Side-chain swaps in a minibinder against a Lachnoanaerobaculum HIT domain protein

The chemical problem at this site was a mixed surface: nonpolar side chains lay among acidic and basic ones, spread over helices, loops and a little strand. A binder covering such a surface has to shelter the greasy parts while leaving each charge with water or a partner. The target was a HIT domain-containing protein from Lachnoanaerobaculum, possibly a single domain of a longer chain, and the binder was a helical miniprotein of 76 residues. All structures here were computed, and every statement about binding is a prediction drawn from a modelled interface, with no measurement behind it.

Target sequence: MKDNNCAYCVQGDLLDKFGYPVGQMESGYLYIFKEQTKMGRVILAYKDHVSEIVDISDEERNLFFADVNKIAKVVHKVFAPSKVNYGMYGDTGCHLHMHIVPKYEGGDEWGSTFTMNPDKKYLKDSDYEEMAKIFRRDLNIEK

Starting binder sequence: MEKKIPSKEEREAFRKLVISMNILIINYLDDEISTEKFDKEFEKYIKELEEISDSDEAKKAKEYFIEEYEEEKKKR

In silico complex, binder last:
């Protein structure tokens, strides 16, 4: 099911406000979160417009989390964070997605929860594309 | 078990270096740079990585890049 007001369903301009497209994985679509206070922060958006993990089958849920794990391994390998945080929040956005958030000891928000929508650090489009190329190579996916 | 925690400046330099090293590898695989230039820049980046930090993260990154580099050399 699709929703004309959902950025993940419509994509284009609505998505471009906060996400830079990387490519399609088996369970959904990978985006670089445009705010990069925590360098390497990405979002995996589930392929269908469903609200929460309880709305999908066990098999679909396991596939979604398998893709999260593949992404997190790449984040660890490429960016060497101290830890990765994971957050599924959707009070107002009713499309299942996972924030995958690298954190660095001694760095931003170490020891606390990550800020959902900070508005501090943005990169040039060429920087997002460089990051996207790295994810595509390591995940073996296309745009 | 003692852990070195790099400064903010060291972390920023580390991140830029890791991105540059990954892009260097991508450009080499895409035939955008010569083998000679790739080898020279790779050696330069590894030395820079060693100079920035002794953290566990930097050691893991060095091991990763050296392993990737050696695998690519085998294909020559």
């Amino acid at each position: 099911m699709k929703d004309n007001n959902c950025a993940y369903c419509v994509q284009g301009d609505l998505l471009d406000k906060f996400g830079y497209p990387v490519g399609q994985m088996e369970s959904g679509y990978l985006y670089i979160f445009k705010e990069q206070t925590k360098m390497g922060r990405v979002i995996l958006a589930y392929k269908d417009h469903v609200s929460e993990i309880v709305d999908i089958s066990d098999e679909e849920r396991n596939l979604f989390f398998a893709d999260v794990n593949k992404i997190a391994k790449v984040v660890h390998k490429v960016f060497a964070p101290s830890k990765v945080n994971y957050g599924m929040y959707g009070d107002t956005g009713c499309h299942l997605h996972m924030h995958i958030v690298p954190k660095y000891e001694g760095g931003d928000e170490w020891g606390s929860t990550f800020t959902m929508n900070p508005d501090k650090k943005y990169l040039k489009d060429s920087d997002y594309e460089e990051m996207a190329k790295i994810f595509r190579r390591d995940l073996n996916i296309e745009k | 078990m003692e852990k070195k925690i790099p400064s903010k400046e060291e972390r920023e330099a580390f991140r830029k270096l890791v991105i540059s090293m990954n892009i260097l590898i991508i450009n080499y695989l895409d035939d955008e740079i010569s083998t000679e230039k790739f080898d020279k820049e790779f050696e330069k980046y590894i030395k820079e990585l060693e100079e920035i930090s002794d953290s566990d993260e930097a050691k893991k990154a060095k091991e990763y890049f050296i392993e990737e580099y050696e695998e690519e050399k085998k294909k020559r």

The binder began with its N-terminal loop and helices 1 and 3 against the target. In each round, a script changed the running best, and the variant was compared with that design.

1. The first swap was R11I, in helix 1. The binder's Arg11 had rested against the target's Tyr104 and made a hydrogen bond to the backbone of Glu105. Computed binding went down sharply, and the variant could not be docked reliably. Arginine can lay its long side chain along a ring and still donate a hydrogen bond at the tip. Isoleucine is shorter and has no side-chain donor, which probably left this target loop without an anchor.

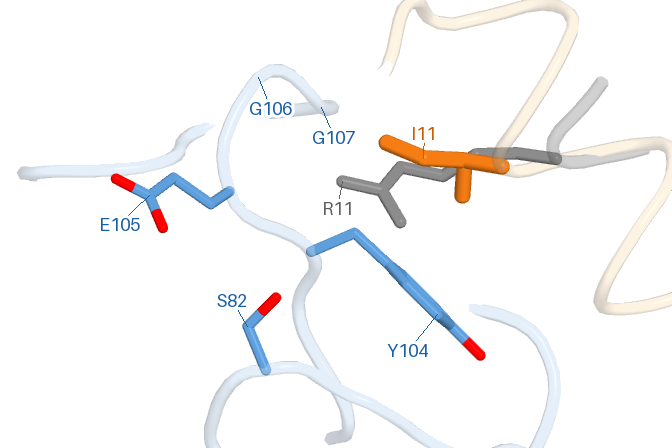
R11I near the target's Tyr104, Glu105 and Gly106, with the old side chain in gray, the new one in orange and target residues in blue. In every panel, a dashed line is a polar contact in that particular model; the description keeps to bonds found in a majority of the models.

2. In helix 3, E57I replaced a glutamate that touched the target's Ala80 and hydrogen-bonded to Ser82. The result was a large drop in computed binding, with no dependable placement for the binder. Isoleucine might suit an alanine neighbour, but its side chain offers nothing to a serine, so the missing polar contact was a plausible cause.

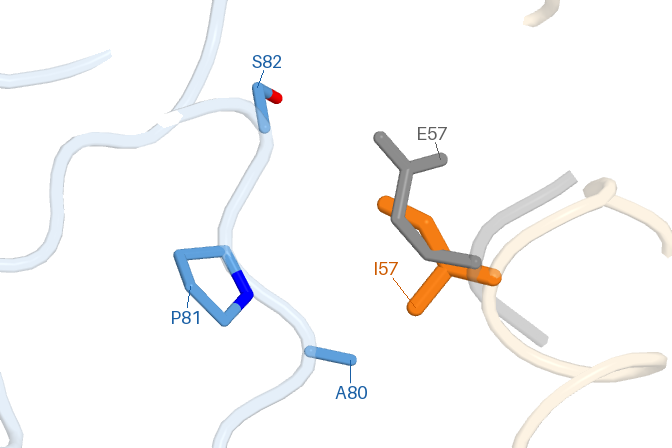
E57I beside the target's Ala80, Pro81 and Ser82.

3. Two swaps, K3P and I5L, came together in the binder's N-terminal loop. Lys3 had no lasting contact with the target, while Ile5 leaned on the target's Glu105. Computed binding went far down, and the arrangement of the complex became uncertain. Proline restricts the backbone, and leucine branches farther out than isoleucine, so either could have disturbed the loop's fit. The round could not separate their effects.

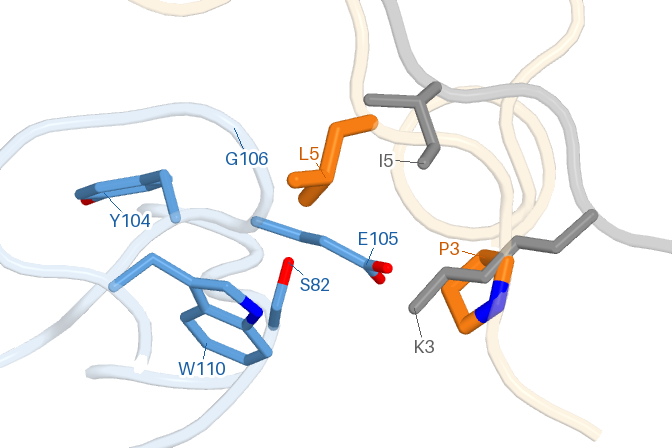
I5L and K3P near the target's Tyr104, Glu105 and Trp110, with the variant overlaid on the earlier design's pose.

4. Y69L changed a tyrosine in the binder's helix 3 that made no regular contact with the target. Computed binding fell steeply, and no convincing complex emerged. The interface contacts did not explain this. The ring may have helped hold the binder's own helices in position, but that was only a guess.

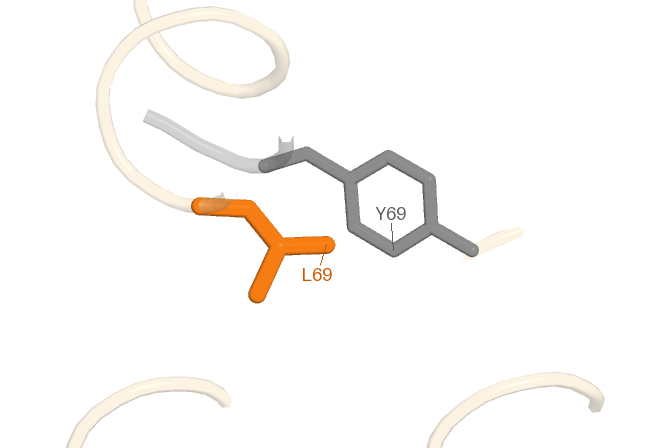
Y69L, with no target residue near enough to be drawn.

5. N22Y put an aromatic ring in helix 1, where the binder's Asn22 had touched the target's Ile134. Computed binding went up. Tyr22 kept the contact with Ile134 and also reached the target's Val78. A broad ring probably covered these nonpolar side chains better than a small polar amide could, and the variant became the running best.

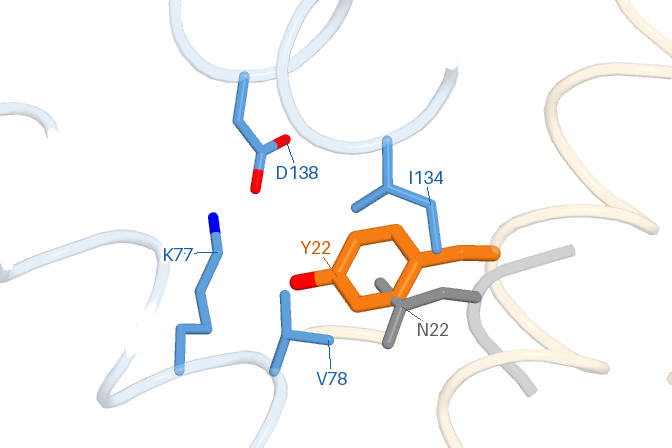
N22Y among the target's Lys77, Val78, Ile134 and Asp138.

6. One turn farther along helix 1 came I26T. The binder's Ile26 had been nestled against the target's Lys133, Ile134 and Arg137. Down went computed binding, by a wide margin, and the binder had no well-defined position. Lysine and arginine are charged only at their ends, so their carbon stems can form a greasy surface with a neighbouring isoleucine. Threonine kept the branching but brought less carbon and a hydroxyl, probably a poor match for that surface.

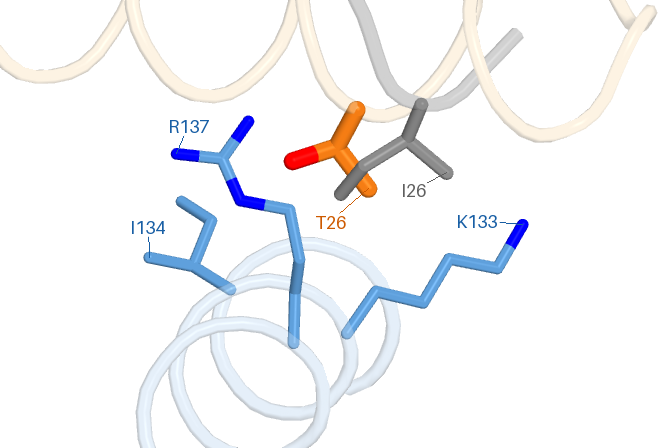
I26T facing the target's Lys133, Ile134 and Arg137.

7. I26A cut the same isoleucine back to a methyl group, opposite the target's Lys133, Ile134 and Arg137. Here too computed binding went down heavily, without a trustworthy model of the complex. Alanine is nonpolar and favors helices, so threonine's hydroxyl was unlikely to be the whole story at this position. Both results suggested a need for enough hydrocarbon bulk to reach the target.

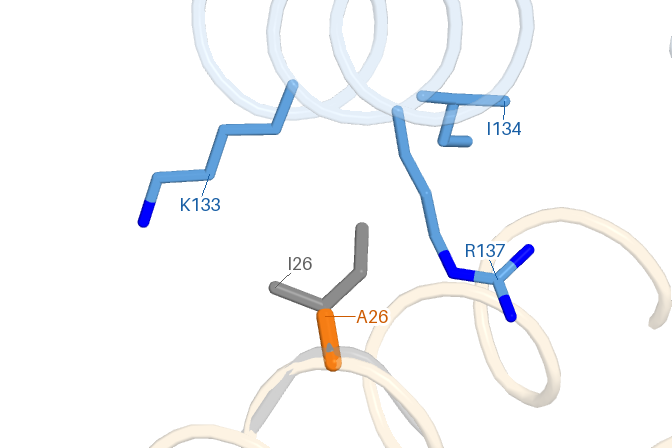
I26A by the target's Lys133, Ile134 and Arg137, with the variant overlaid on the earlier design's pose.

8. Back in the N-terminal loop, I5N replaced the binder isoleucine that lay against the target's Glu105. The swap sent computed binding far down and left the docking unresolved. An amide might seem a natural neighbour for glutamate, but the original contact was one of packing, which asparagine probably could not reproduce. Together with round 3, this hinted that isoleucine's shape mattered, although leucine was never tried alone.

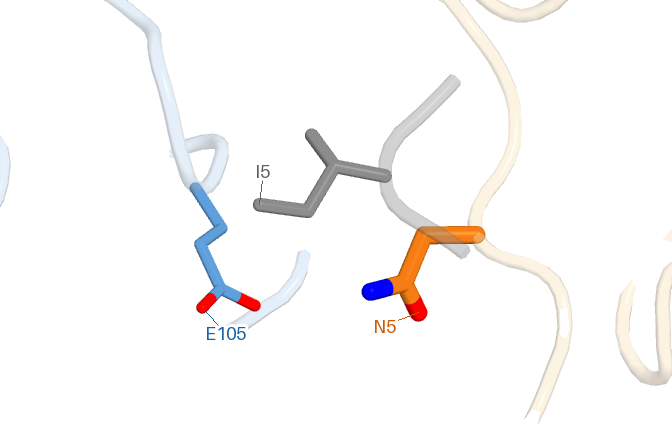
I5N next to the target's Glu105, with the variant overlaid on the earlier design's pose.

9. E63K reversed a charge in the binder's helix 3, where Glu63 had no persistent partner on the target. Computed binding stayed about level. Lys63 found no partner either, as would be expected if both side chains pointed into water. The swap was not carried forward.

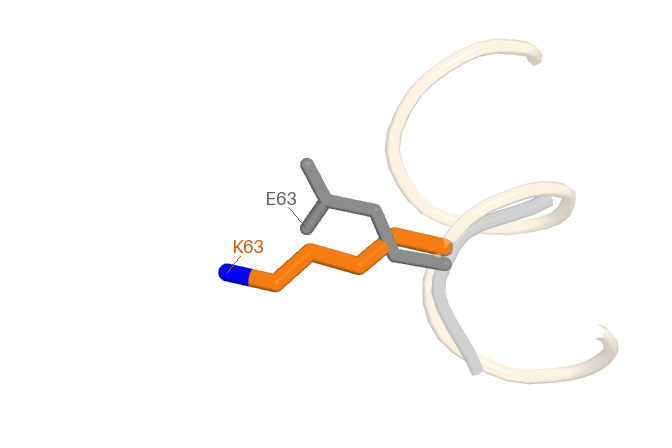
E63K, with no target residue within drawing range.

10. Y22K exchanged the binder tyrosine lying on the target's Val78 and Ile134 for lysine. A severe fall in computed binding followed, and the binder could not be placed with any assurance. Lysine is long but lacks a flat face, and it would have brought a positive charge near the target's Lys77 and Arg137. With tyrosine ahead of both asparagine and lysine, the likely requirement was broad nonpolar cover.

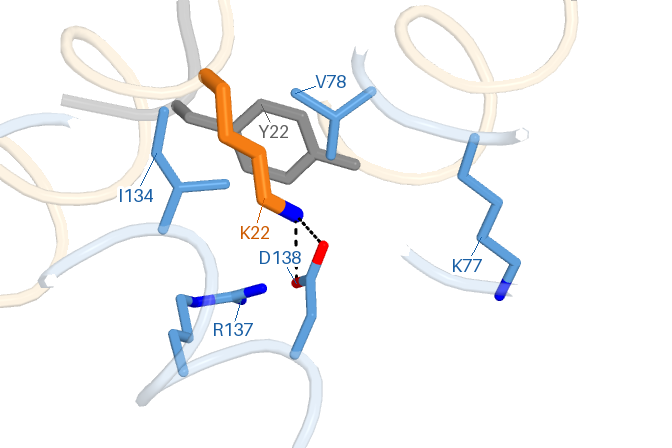
Y22K amid the target's Lys77, Val78, Ile134, Arg137 and Asp138.

11. R15F altered a helix 1 arginine that was in contact with the target's Met39 and Phe79. This time computed binding went up. Phe15 kept both neighbours and added the target's Tyr104, and a pocket of methionine and aromatic rings plausibly preferred another ring to a charge. Elsewhere, the binder's Lys3 and Glu12 formed salt bridges with the target's Glu105 and Lys121 respectively, and its Ile23 settled against the target's Ile134. The binder's Tyr64 and Glu68 lost their polar links to the target's Arg137. The running best now carried N22Y and R15F.

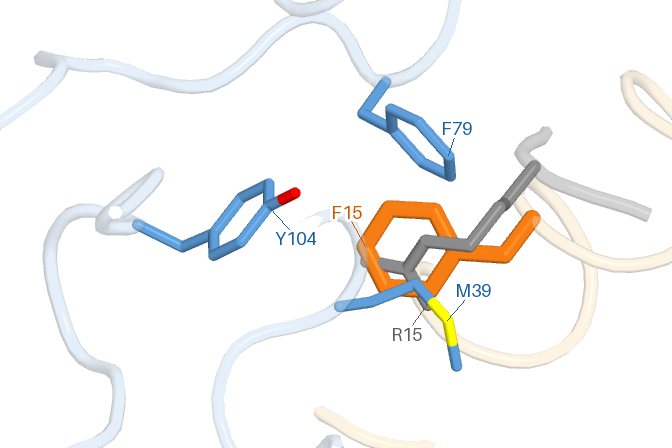
R15F with the target's Met39, Phe79 and Tyr104.

12. R11I was tried again, now with Phe15 one turn away. The binder's Arg11 still lay on the target's Tyr104 and bonded to the Glu105 backbone. As before, computed binding went down sharply and no reliable docking was found. The new ring on Tyr104 apparently could not make up for the arginine's reach and hydrogen bond.

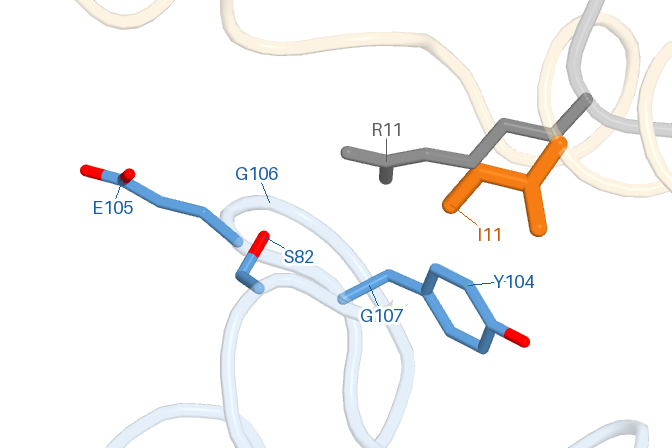
R11I opposite the target's loop from Tyr104 to Gly107.

13. V18L added one carbon to a helix 1 valine that sat against the target's Val78. Computed binding dropped a long way. Leu18 only grazed Val78, and the binder's Phe14 and Phe15 came away from the target's Ala80 and Phe79 respectively. In exchange, the binder's Ile19 met Phe79 and its Tyr22 hydrogen-bonded to the backbone of the target's Lys77. The longer side chain seemed to have shifted the helix, disturbing more useful packing than it created.

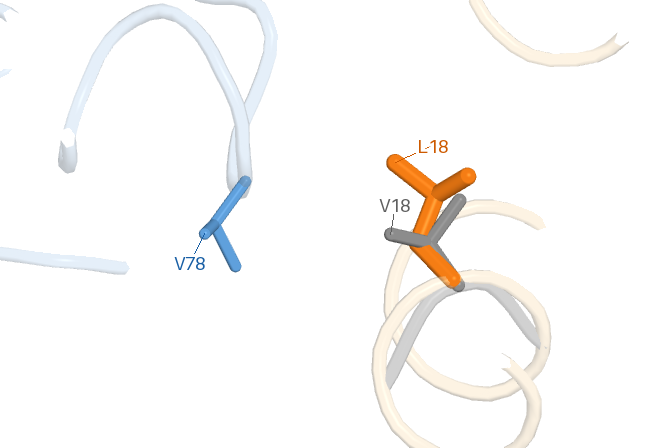
V18L alongside the target's Val78.

14. With E12H, helix 1 gave up the glutamate that formed a salt bridge to the target's Lys121. Computed binding went down substantially, and the binding geometry became doubtful. Histidine is mostly neutral at physiological pH and would be a weak substitute for a carboxylate beside lysine. Lost charge pairing was a reasonable explanation, though this bridge did not appear in every favorable model.

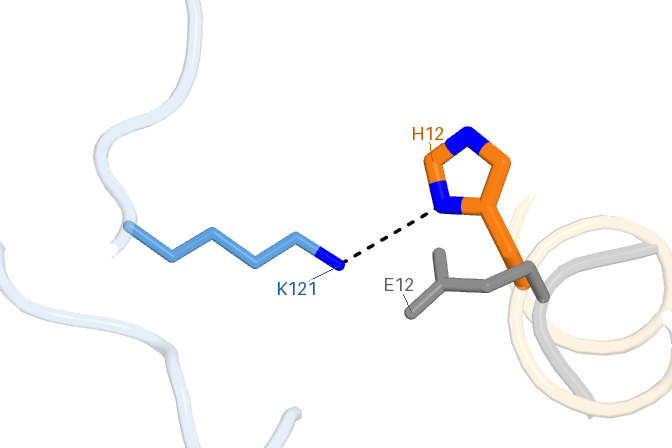
E12H near the target's Lys121.

15. K60R and E68D arrived together in helix 3, where neither Lys60 nor Glu68 had a stable contact with the target in the running best. The pair took computed binding up. Arg60 lay against the target's Ala80 and hydrogen-bonded to the backbone of Ala80 and Pro81. Asp68 formed salt bridges with the target's Lys77 and Arg137, although it also came close to the like-charged Asp138. In helix 1, Phe14 and Ile19 took over the target's Phe79 from Phe15, and Ile19 also reached Met131, while Val18 left the target's Val78 and Ile23 left Lys133. Arginine's forked donor group suits backbone carbonyls, and the shorter acid may have sat better between the basic residues, but neither swap could be credited alone. Both joined the running best.

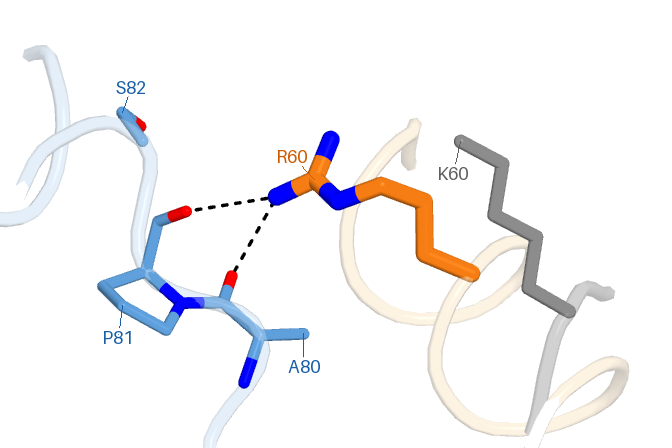
K60R beside the target's Ala80, Pro81 and Ser82.

16. R11P placed proline in helix 1, removing the binder arginine that met the target's Tyr104 and the Glu105 backbone. There was a large fall in computed binding. Pro11 made no sustained contact, and the binder lost its Lys3 bridge to the target's Glu105 and its Phe14 contact with Phe79. The binder's Ile5 moved onto Tyr104 and Phe15 returned to Phe79, without making up the loss. Proline may have strained the helix, but like isoleucine it also lacked arginine's length and donor group, the simplest explanation for all the results here.

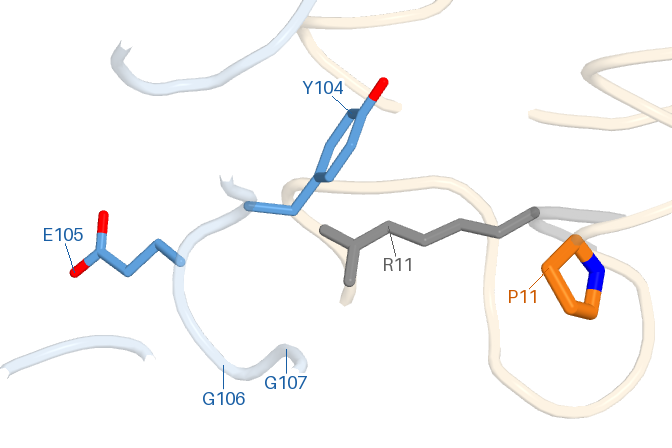
R11P near the target's Tyr104, Glu105, Gly106 and Gly107.

The best design overall came from round 15 and carried R15F, N22Y, K60R and E68D. Its computed binding was far above that of the starting binder, and its interface was predicted with confidence.

Final binder sequence: MEKKIPSKEEREAFFKLVISMYILIINYLDDEISTEKFDKEFEKYIKELEEISDSDEAKRAKEYFIEDYEEEKKKR

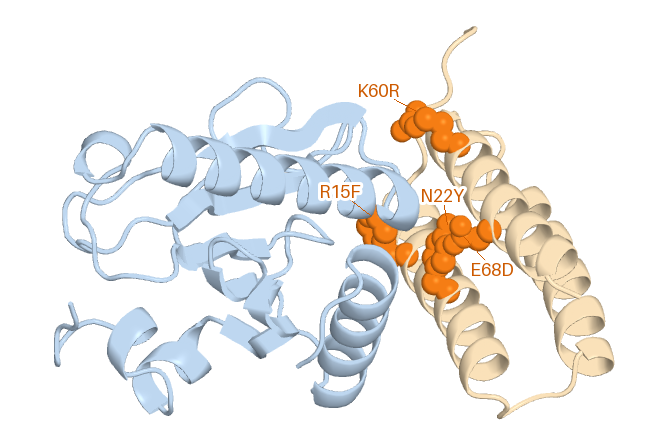
The whole final complex, with the target in pale blue, the binder in pale orange and the side chains that differ from the start as orange spheres.

For this target, the predictions favored a nonpolar face on the binder's helix 1. It needed an aromatic ring at 15 for the target's Met39 and Tyr104, another at 22 for Val78 and Ile134, and an aliphatic side chain as bulky as isoleucine at 26 for Ile134 and the stems of Lys133 and Arg137. Compact valine was preferred to leucine at 18. The binder's Phe14, Ile19 and Ile23 completed this face, though they were never varied.

Around that face, the models favored specific partners: arginine at binder position 11 for the target's Tyr104 and Glu105 backbone, isoleucine at 5 against Glu105, and glutamate at 12 and 57, near Lys121 and the Ala80 to Ser82 stretch respectively. Arg60 and Asp68 were favored as a pair, serving the target's Ala80 and Pro81 backbone and its Lys77 and Arg137. The predictions argued against shrinking the side chain at 26, putting lysine at 22, or trading the polar residues at 11 and 57 for hydrocarbon. They also urged care away from the interface, where binder position 63 tolerated a charge reversal but Tyr69 did not tolerate leucine.